Editing an antibody Fv against an archaeal flagellar protein

The starting design was an antibody Fv set against a mostly helical face of the putative archaeal flagellar protein D/E from Halolamina pelagica, possibly a single domain of it. All structures and binding effects described here were computed, not measured. Residues are numbered sequentially along each chain, and binder residues are marked heavy or light.

Target: MLLETIPDGYAGEVLVMEWLATLMERSGPAGAFRAVDYYENVGWISPTVEQRLVDVIGGPALDVFVDPTQPREPTAEEHAVSHEYLRVMARMNEI

Starting design: VH: QVQLQQSGPGLVKPSGTLSLTCAVSGASISSFVLWSWVRQSPGRGLEWIGGIYGGIGSLYSPSLKSRVTMSVDQPKNQFSLHLTSVTAADTAVYYCARDTYIHDYWGQGTLVTVSS VL: DIQLTQSPSSLSVSVGDRVTITCRASQAISRLLAWYQQKPGKAPKLLLYAVNYLDSGVPSRFSGSGSGTDFTLTISSLQPEDFATYYCQHTSGYIFFGGGTKVEIK

The two are predicted to dock like this:
Amino acid sequence: MLLETIPDGYAGEVLVMEWLATLMERSGPAGAFRAVDYYENVGWISPTVEQRLVDVIGGPALDVFVDPTQPREPTAEEHAVSHEYLRVMARMNEI
Amino acid sequence: QVQLQQSGPGLVKPSGTLSLTCAVSGASISSFVLWSWVRQSPGRGLEWIGGIYGGIGSLYSPSLKSRVTMSVDQPKNQFSLHLTSVTAADTAVYYCARDTYIHDYWGQGTLVTVSS
Amino acid sequence: DIQLTQSPSSLSVSVGDRVTITCRASQAISRLLAWYQQKPGKAPKLLLYAVNYLDSGVPSRFSGSGSGTDFTLTISSLQPEDFATYYCQHTSGYIFFGGGTKVEIK
């Protein structure tokens, strides 16, 4: 398990918002939901983290422009970016 | 404690293949982290060559992609770099690393000289 | 490709000086920006991550700031052990390093 919980407070919120906005702009909400589900299935994130991320993707705080007619699967590069956000947050939890 | 130990030849002929291996102890190579190769030369500074993201696969620097492969030997807990068609411009100190900006675990460095 | 341009490329300073190093990205980048310190003959050492978070054991005289294209590393009062080369790094899945800033004793 790479990330068990999202860091409490402002630091975790900023990283999650930046990460998910980027993921949604590139892959749309459907691509972002599939990515987060994949990360839980492969053991990168806990079910608790997955639910928190799903709530952010579906909530009003991430009101980014998304073309609903052109969803696509995240690329290996986008998954690598996701992995790096998760590692930064995991490091914050260790301190 | 995680340790990275590099091995491989320090002299390679032009047009040959540079091959280096990084042996990992204290963690599994199959873990969910980034395993990278980075090089450093006096004229160019630090340059990321590529890396292996656990569960995803390999991602290579666009400028080197046509000449680079990386591989994992899971039974030996090692990962390797292969750079083909080398020239004098590839002379550098080569490092393997884990989590190059979150976890500061670096190999000892290997000077590779490309010379006839 | 994102290019990171550090300035200055070198500077001569005295112990106790305030040191400011800048890292400029060729386009706006995320908060996945780190700073490394490297001493001769050694591998780089992580100093700051996520713009302004100090790695474990890094003294509080080091600080980071910035967003978008402009990022800064500051050493509030330089100590003898701080003479080194400093690199910024950004990741977008691909990893980019700045050209380095050598901090030398005057």

Heavy CDR-H2 lay against target Trp44 and the helix from Ala76 to Glu84. CDR-H3 continued along that helix to Arg91, with heavy Asp99 salt-bridged to target Arg87. The light chain ran alongside, from target Glu77 to Ile95, and reached Val14 and Glu18 on another helix.

The first mutant changed heavy Thr100 to Ser and heavy Tyr101 to Lys. The threonine had no steady contact, and the tyrosine rested on target Glu84 and Val88. Computed binding went up sharply, and this became the running best. The Ser100 backbone hydrogen-bonded to target Arg91, Lys101 lay against target Leu2 and Ala90, and heavy Ile102 left target Arg87. The loop seemed to have found a better seat, though neither edit could be credited alone.

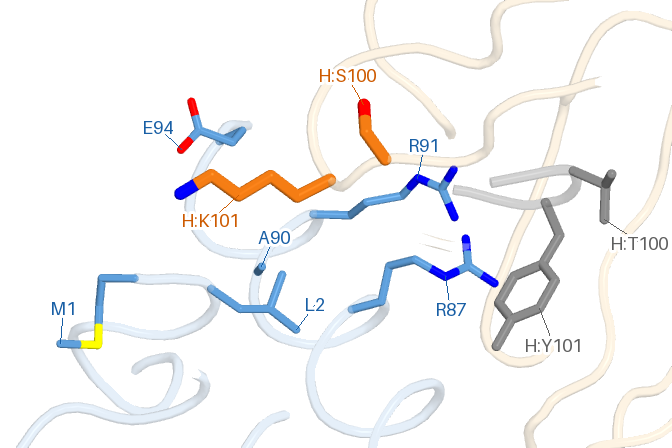
Heavy Thr100 to Ser and Tyr101 to Lys near target Leu2, Ala90 and Arg91, with old side chains overlaid in gray, new ones in orange and target residues in blue. Throughout, dashed lines are the polar contacts of just the one model drawn; the description keeps to bonds found in a majority of the models.

Light Arg31, which touched target Val14 and Glu18, was changed to Ala. Computed binding went down. A backbone hydrogen bond to Glu18 survived, but the packing was gone and several heavy-chain contacts shifted. The long, positive side chain probably suited this acidic spot.

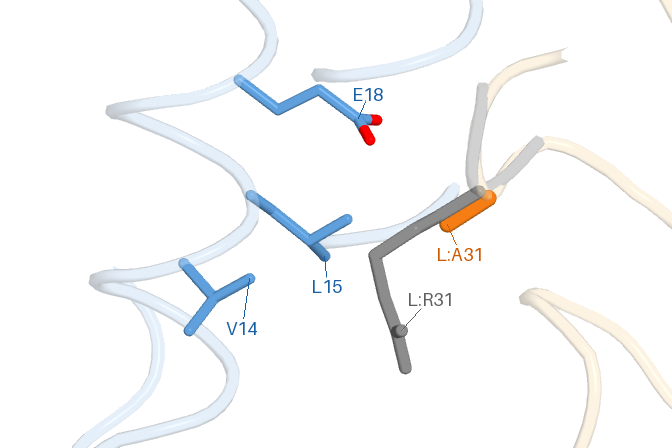
Light Arg31 to Ala beside target Val14, Leu15 and Glu18.

Next came heavy Tyr53 to Phe, light Ser30 to Arg and light Tyr94 to Lys. The tyrosines hydrogen-bonded to target Glu84 and Glu77 respectively, while the serine grazed Glu18 and Tyr85. Computed binding fell steeply. Phe53, lacking a hydroxyl, lost Glu84, and heavy Gly55 lost its bond to target Tyr38. Arg30 bonded to target Thr22 and Lys94 salt-bridged to Glu77, but these new polar contacts apparently did not compensate.

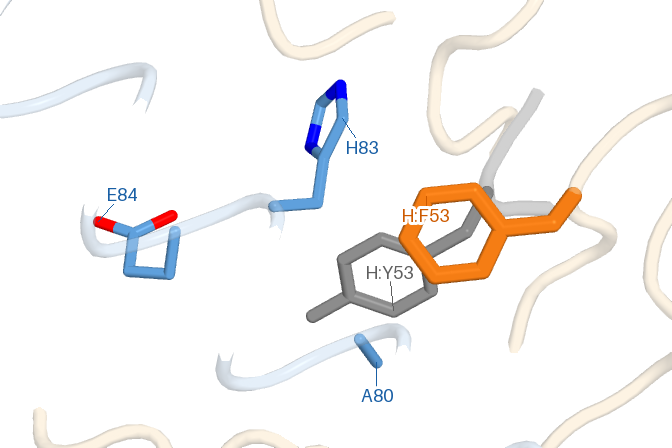
Heavy Tyr53 to Phe beside target Ala80, His83 and Glu84.

Heavy Asp99 to Thr replaced a residue salt-bridged to target Arg87 and Arg91. The drop in computed binding was large, and the complex could not be placed reliably. A negative charge facing these arginines was likely an anchor.

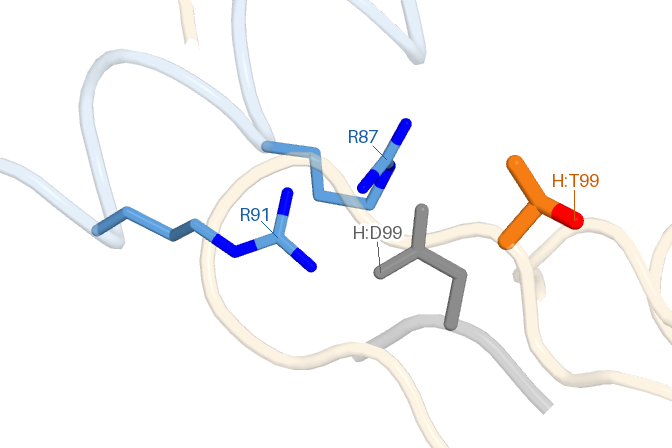
Heavy Asp99 to Thr, overlaid on the earlier pose, with target Arg87 and Arg91.

Light Leu32 to Arg was paired with light Tyr53 to Glu. The leucine sat on target Glu84 and Tyr85, and the tyrosine on Ala11 and Met92. Computed binding went far down, with no dependable pose. Both edits put charge where nonpolar surfaces had met, a plausible cost.

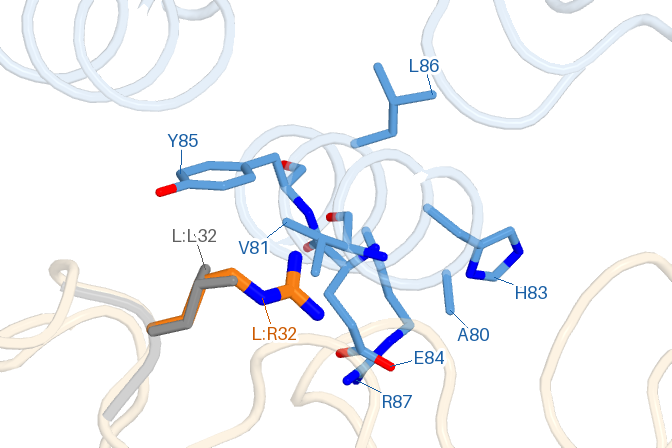
Light Leu32 to Arg, overlaid on the earlier pose, near target Glu84 and Tyr85.

Another mutant took light Asp55 to Gln and light Thr91 to Tyr. The aspartate only brushed target Arg91, and the threonine lay against Glu84. Computed binding dropped heavily, leaving the pose uncertain. The ring may have been too large for the threonine's space, although the lost charge could also have mattered.

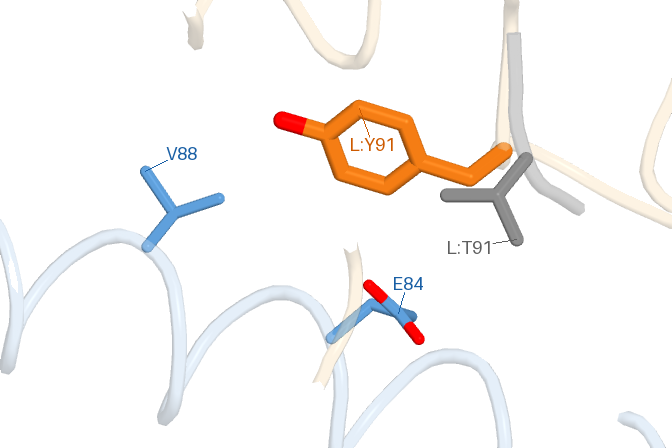
Light Thr91 to Tyr, overlaid on the earlier pose, with target Glu84 and Val88.

Heavy Asp104 to Pro, light Leu32 to Tyr and light Leu54 to Ser came together. Asp104 and Leu54 skimmed target Arg91 and Ile95 respectively, while Leu32 covered Glu84 and Tyr85. Computed binding went down a long way, and no trustworthy pose emerged. Crowding at position 32 or a proline-distorted CDR-H3 could have explained it.

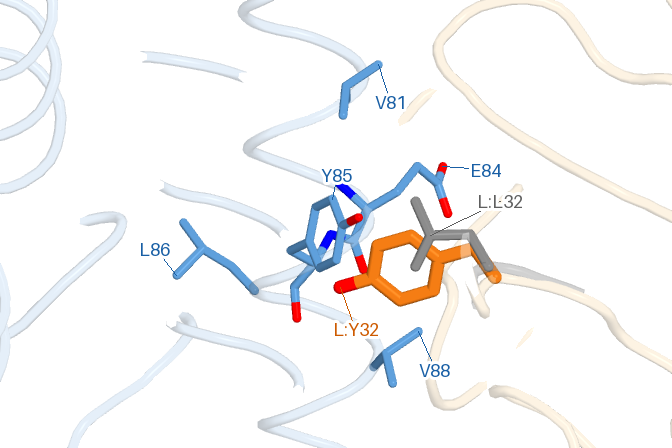
Light Leu32 to Tyr, overlaid on the earlier pose, near target Glu84, Tyr85 and Val88.

Heavy Leu59 to Ala shortened a side chain that leaned on target Glu77. This alone sent computed binding far down and left the binding mode unresolved. A methyl group was probably too short to support this end of the interface.

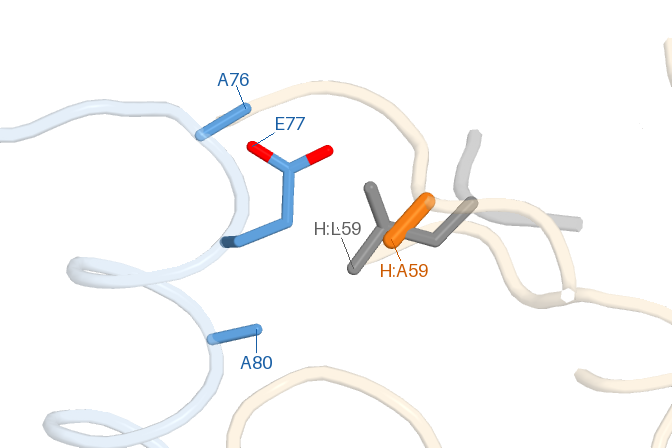
Heavy Leu59 to Ala beside target Ala76, Glu77 and Ala80.

Light Arg31 to Asn was combined with light Leu54 to Ala. The arginine met target Val14 and Glu18, and the leucine just reached Ile95. Computed binding fell markedly. Asn31 kept only the backbone bond to Glu18, and Ala54 had no steady contact. This again suggested that the arginine's reach or charge mattered, though the second edit may have shared the cost.

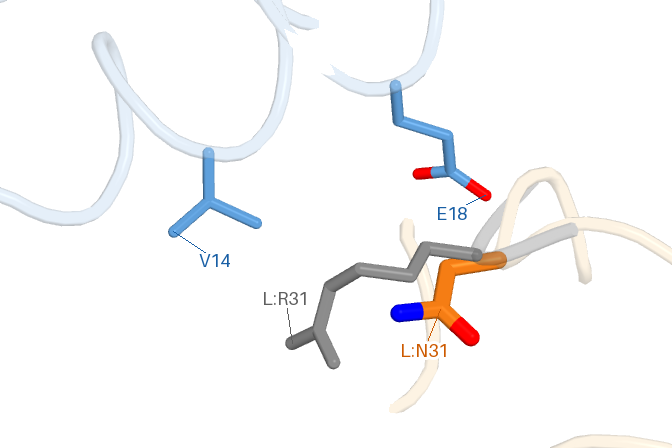
Light Arg31 to Asn with target Val14 and Glu18.

Heavy Ser100 to Gly came with light Ser30 to Glu. The heavy serine bonded to target Arg91 through its backbone, and the light one grazed Glu18 and Tyr85. Computed binding declined. Gly100 kept the backbone bond, Glu30 lay against Glu18, and light Tyr49 lost target Met92. Neighbouring acids or a floppier loop might have been responsible.

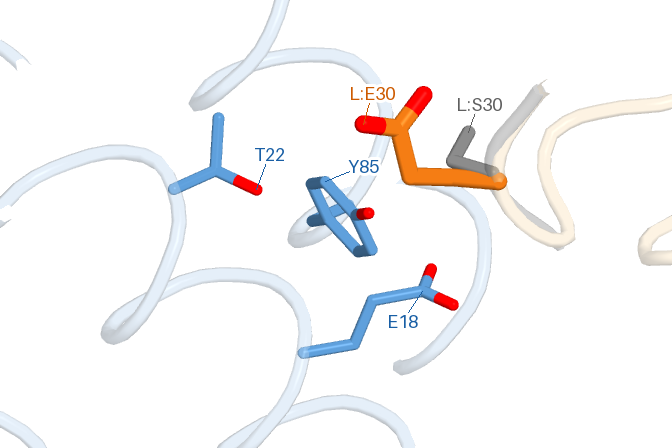
Light Ser30 to Glu near target Glu18, Thr22 and Tyr85.

The next edits were heavy Leu59 to Phe and light Ser92 to Pro. The leucine rested on target Glu77, and the serine made glancing contact with Glu77 and Val81. There was a large fall in computed binding. Phe59 met target Ala76 and Ala80 instead of Glu77, Pro92 stayed marginal, and light Tyr49 lost target Val88. The ring or the proline may have nudged the Fv out of register.

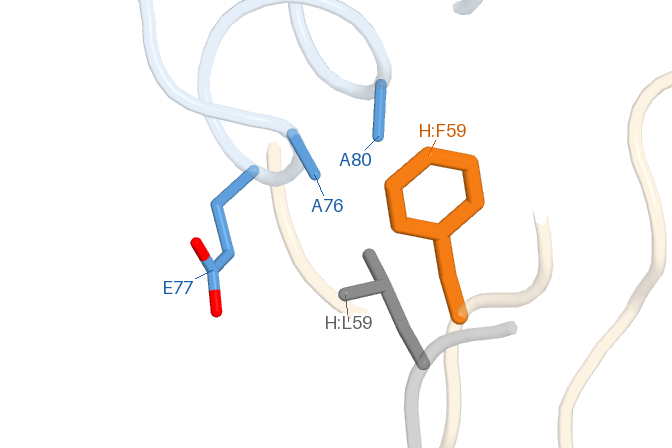
Heavy Leu59 to Phe with target Ala76, Glu77 and Ala80.

Light Gly93, which skimmed target Glu77, Ala80 and Val81, was changed to Pro. Computed binding held about level, and the edit was not kept. The proline settled against Glu77 and Val81 while heavy Tyr53 lost its hydrogen bond to Glu84, perhaps an even trade.

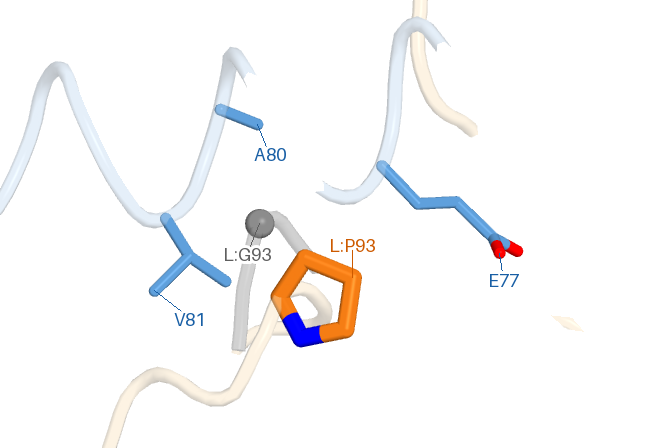
Light Gly93 to Pro beside target Glu77, Ala80 and Val81.

One mutant combined heavy Tyr53 to Trp, light Arg31 to Glu and light Tyr94 to Leu. The old residues touched target Ala80, His83 and Glu84, then Val14 and Glu18, then Glu77, respectively. Computed binding plunged, and no pose could be trusted. Putting an acid opposite Glu18 was one likely cause, alongside a bulkier ring and a lost hydroxyl.

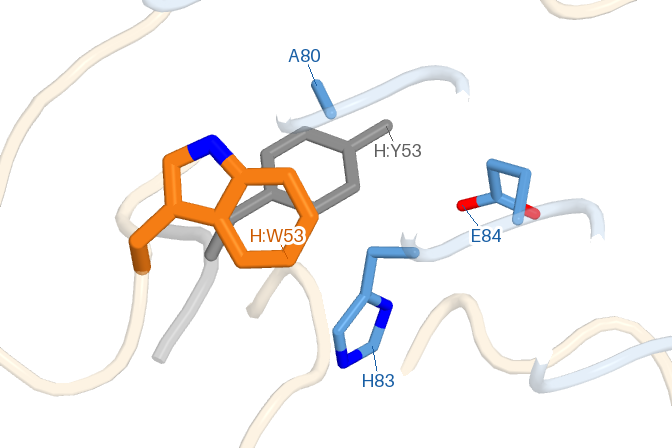
Heavy Tyr53 to Trp, overlaid on the earlier pose, with target Ala80, His83 and Glu84.

Heavy Leu59 to Tyr and heavy Ser100 to Glu altered the residues at target Glu77 and Arg91. Computed binding went down steeply. Tyr59 touched Ala76 and Glu77, but Glu100 lost the backbone bond to Arg91 and only brushed Arg87, and heavy Lys101 left target Leu2. A disturbed CDR-H3, the larger ring at 59, or both could have accounted for it.

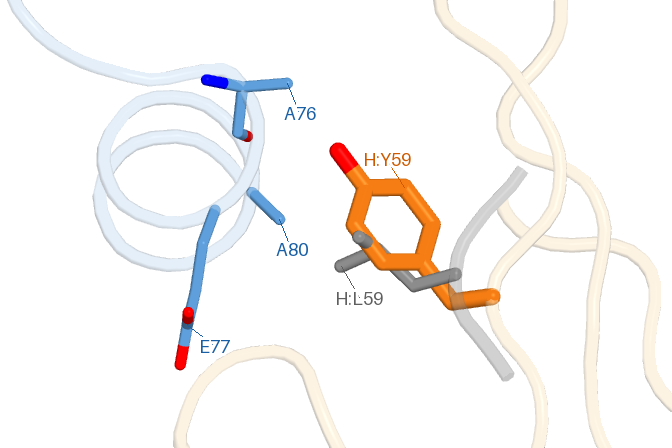
Heavy Leu59 to Tyr near target Ala76, Glu77 and Ala80.

Heavy Asp104 to Tyr and light Ser30 to Leu replaced residues in faint contact with the target, the first at Arg91 and the second at Glu18 and Tyr85. Computed binding was essentially unchanged, so the running best stood. Tyr104 found no steady partner, while Leu30 nestled against Glu18 and Tyr85 and heavy Leu34 met Arg87. The added packing brought no evident net gain.

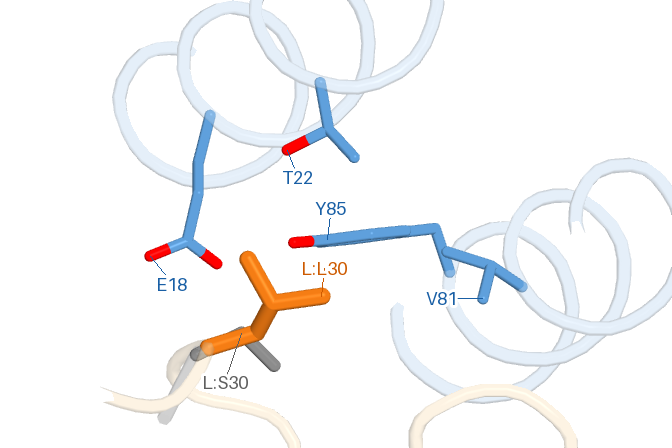
Light Ser30 to Leu among target Glu18, Thr22, Val81 and Tyr85.

Heavy Leu34 to Val trimmed a side chain that grazed target His83 and Glu84. Computed binding went up, making this the running best. Val34 fitted against His83, and heavy Asp104 gained a salt bridge to target Arg87. The smaller residue may have let the helix seat better, even though heavy Tyr53 and Ser100 lost their hydrogen bonds to Glu84 and Arg91.

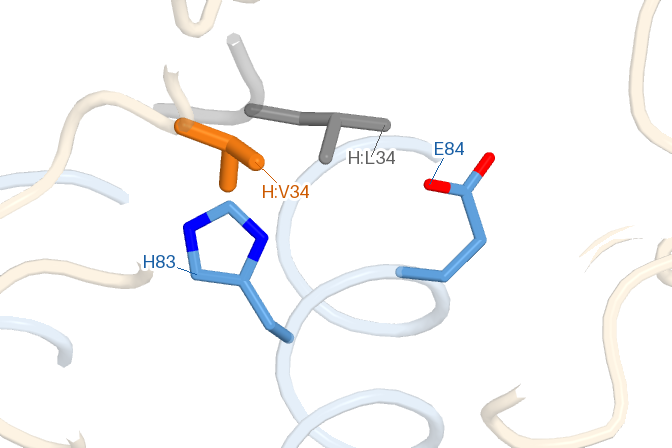
Heavy Leu34 to Val with target His83 and Glu84.

Three heavy edits followed: Leu59 to Ile, Asp99 to Glu and Ile102 to Leu. Leu59 now touched target Ala76 and Glu77, Asp99 salt-bridged to Arg87, and Ile102 met Glu94 and bonded through its backbone to Arg91. Computed binding rose, and all three were carried forward. Ile59 kept both contacts, Glu99 kept the bridge despite lying near target Glu84, and Leu102 lay against Arg91 and Glu94. The backbones of heavy Ser100 and Lys101 both bonded to Arg91. These conservative swaps probably refined the fit, but their shares could not be separated.

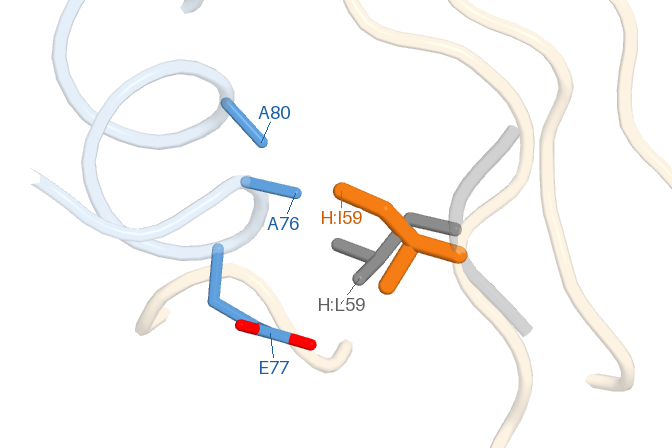
Heavy Leu59 to Ile beside target Ala76, Glu77 and Ala80.

Light Ser30 to Ile was paired with light Tyr94 to Glu. The serine brushed target Glu18 and Tyr85, and the tyrosine lay on Glu77 and hydrogen-bonded to it. Computed binding went down. Ile30 gained packing on Glu18 and Tyr85, but Glu94 scarcely reached Glu77, and heavy Ser100 lost its bond to Arg91. Replacing a hydrogen-bond donor with a like charge was the likelier cost.

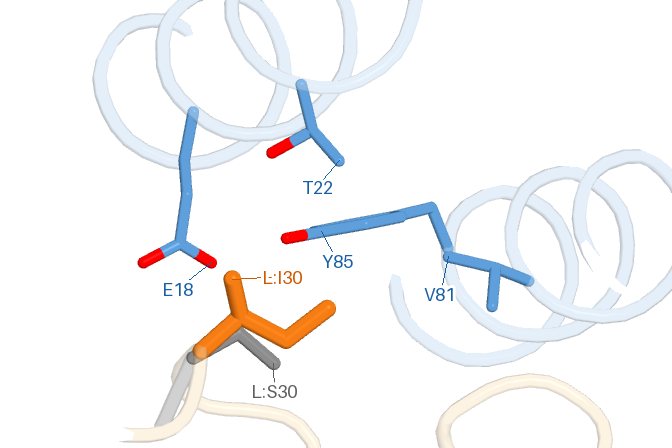
Light Ser30 to Ile near target Glu18, Thr22, Val81 and Tyr85.

The best design overall carried heavy Val34, Ile59, Glu99, Ser100, Lys101 and Leu102, with the light chain unchanged. Its computed binding was far above that of the start, and its interface was predicted with confidence.

Final design: VH: QVQLQQSGPGLVKPSGTLSLTCAVSGASISSFVVWSWVRQSPGRGLEWIGGIYGGIGSIYSPSLKSRVTMSVDQPKNQFSLHLTSVTAADTAVYYCARESKLHDYWGQGTLVTVSS VL: DIQLTQSPSSLSVSVGDRVTITCRASQAISRLLAWYQQKPGKAPKLLLYAVNYLDSGVPSRFSGSGSGTDFTLTISSLQPEDFATYYCQHTSGYIFFGGGTKVEIK

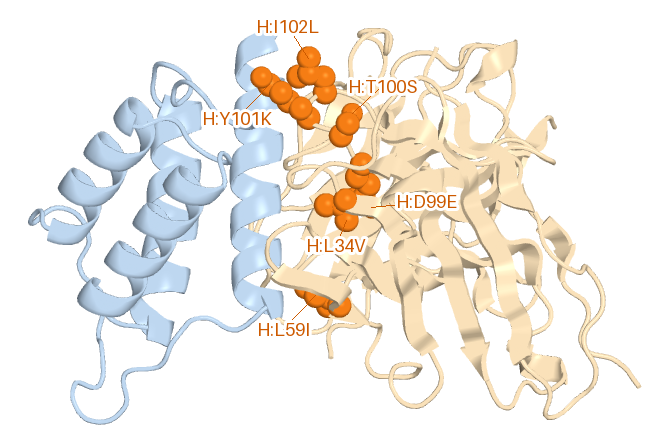
The final complex, with the target pale blue, the binder pale orange and side chains differing from the start as orange spheres.

The predictions favored a binder that follows the target helix from Ala76 to Glu94. Single edits supported an acid at heavy 99 facing target Arg87, a long positive side chain at light 31 by Glu18, valine over leucine at heavy 34 against His83, and more than an alanine at heavy 59 near Glu77, where leucine or isoleucine served. Combined edits favored heavy Ser100, Lys101 and Leu102, which wrapped target Arg91 in backbone hydrogen bonds and packing.

With less certainty, since these positions changed only in company, the predictions favored keeping heavy Tyr53 over target Ala80 and His83, light Leu32 and Thr91 at Glu84, light Tyr53 at Met92 and light Tyr94 at Glu77. They disfavored mutants that put acids beside target Glu18 or Glu77, or aromatic rings at heavy 59, light 32 or light 91. Extra contacts at light 30 or 93 brought no predicted gain.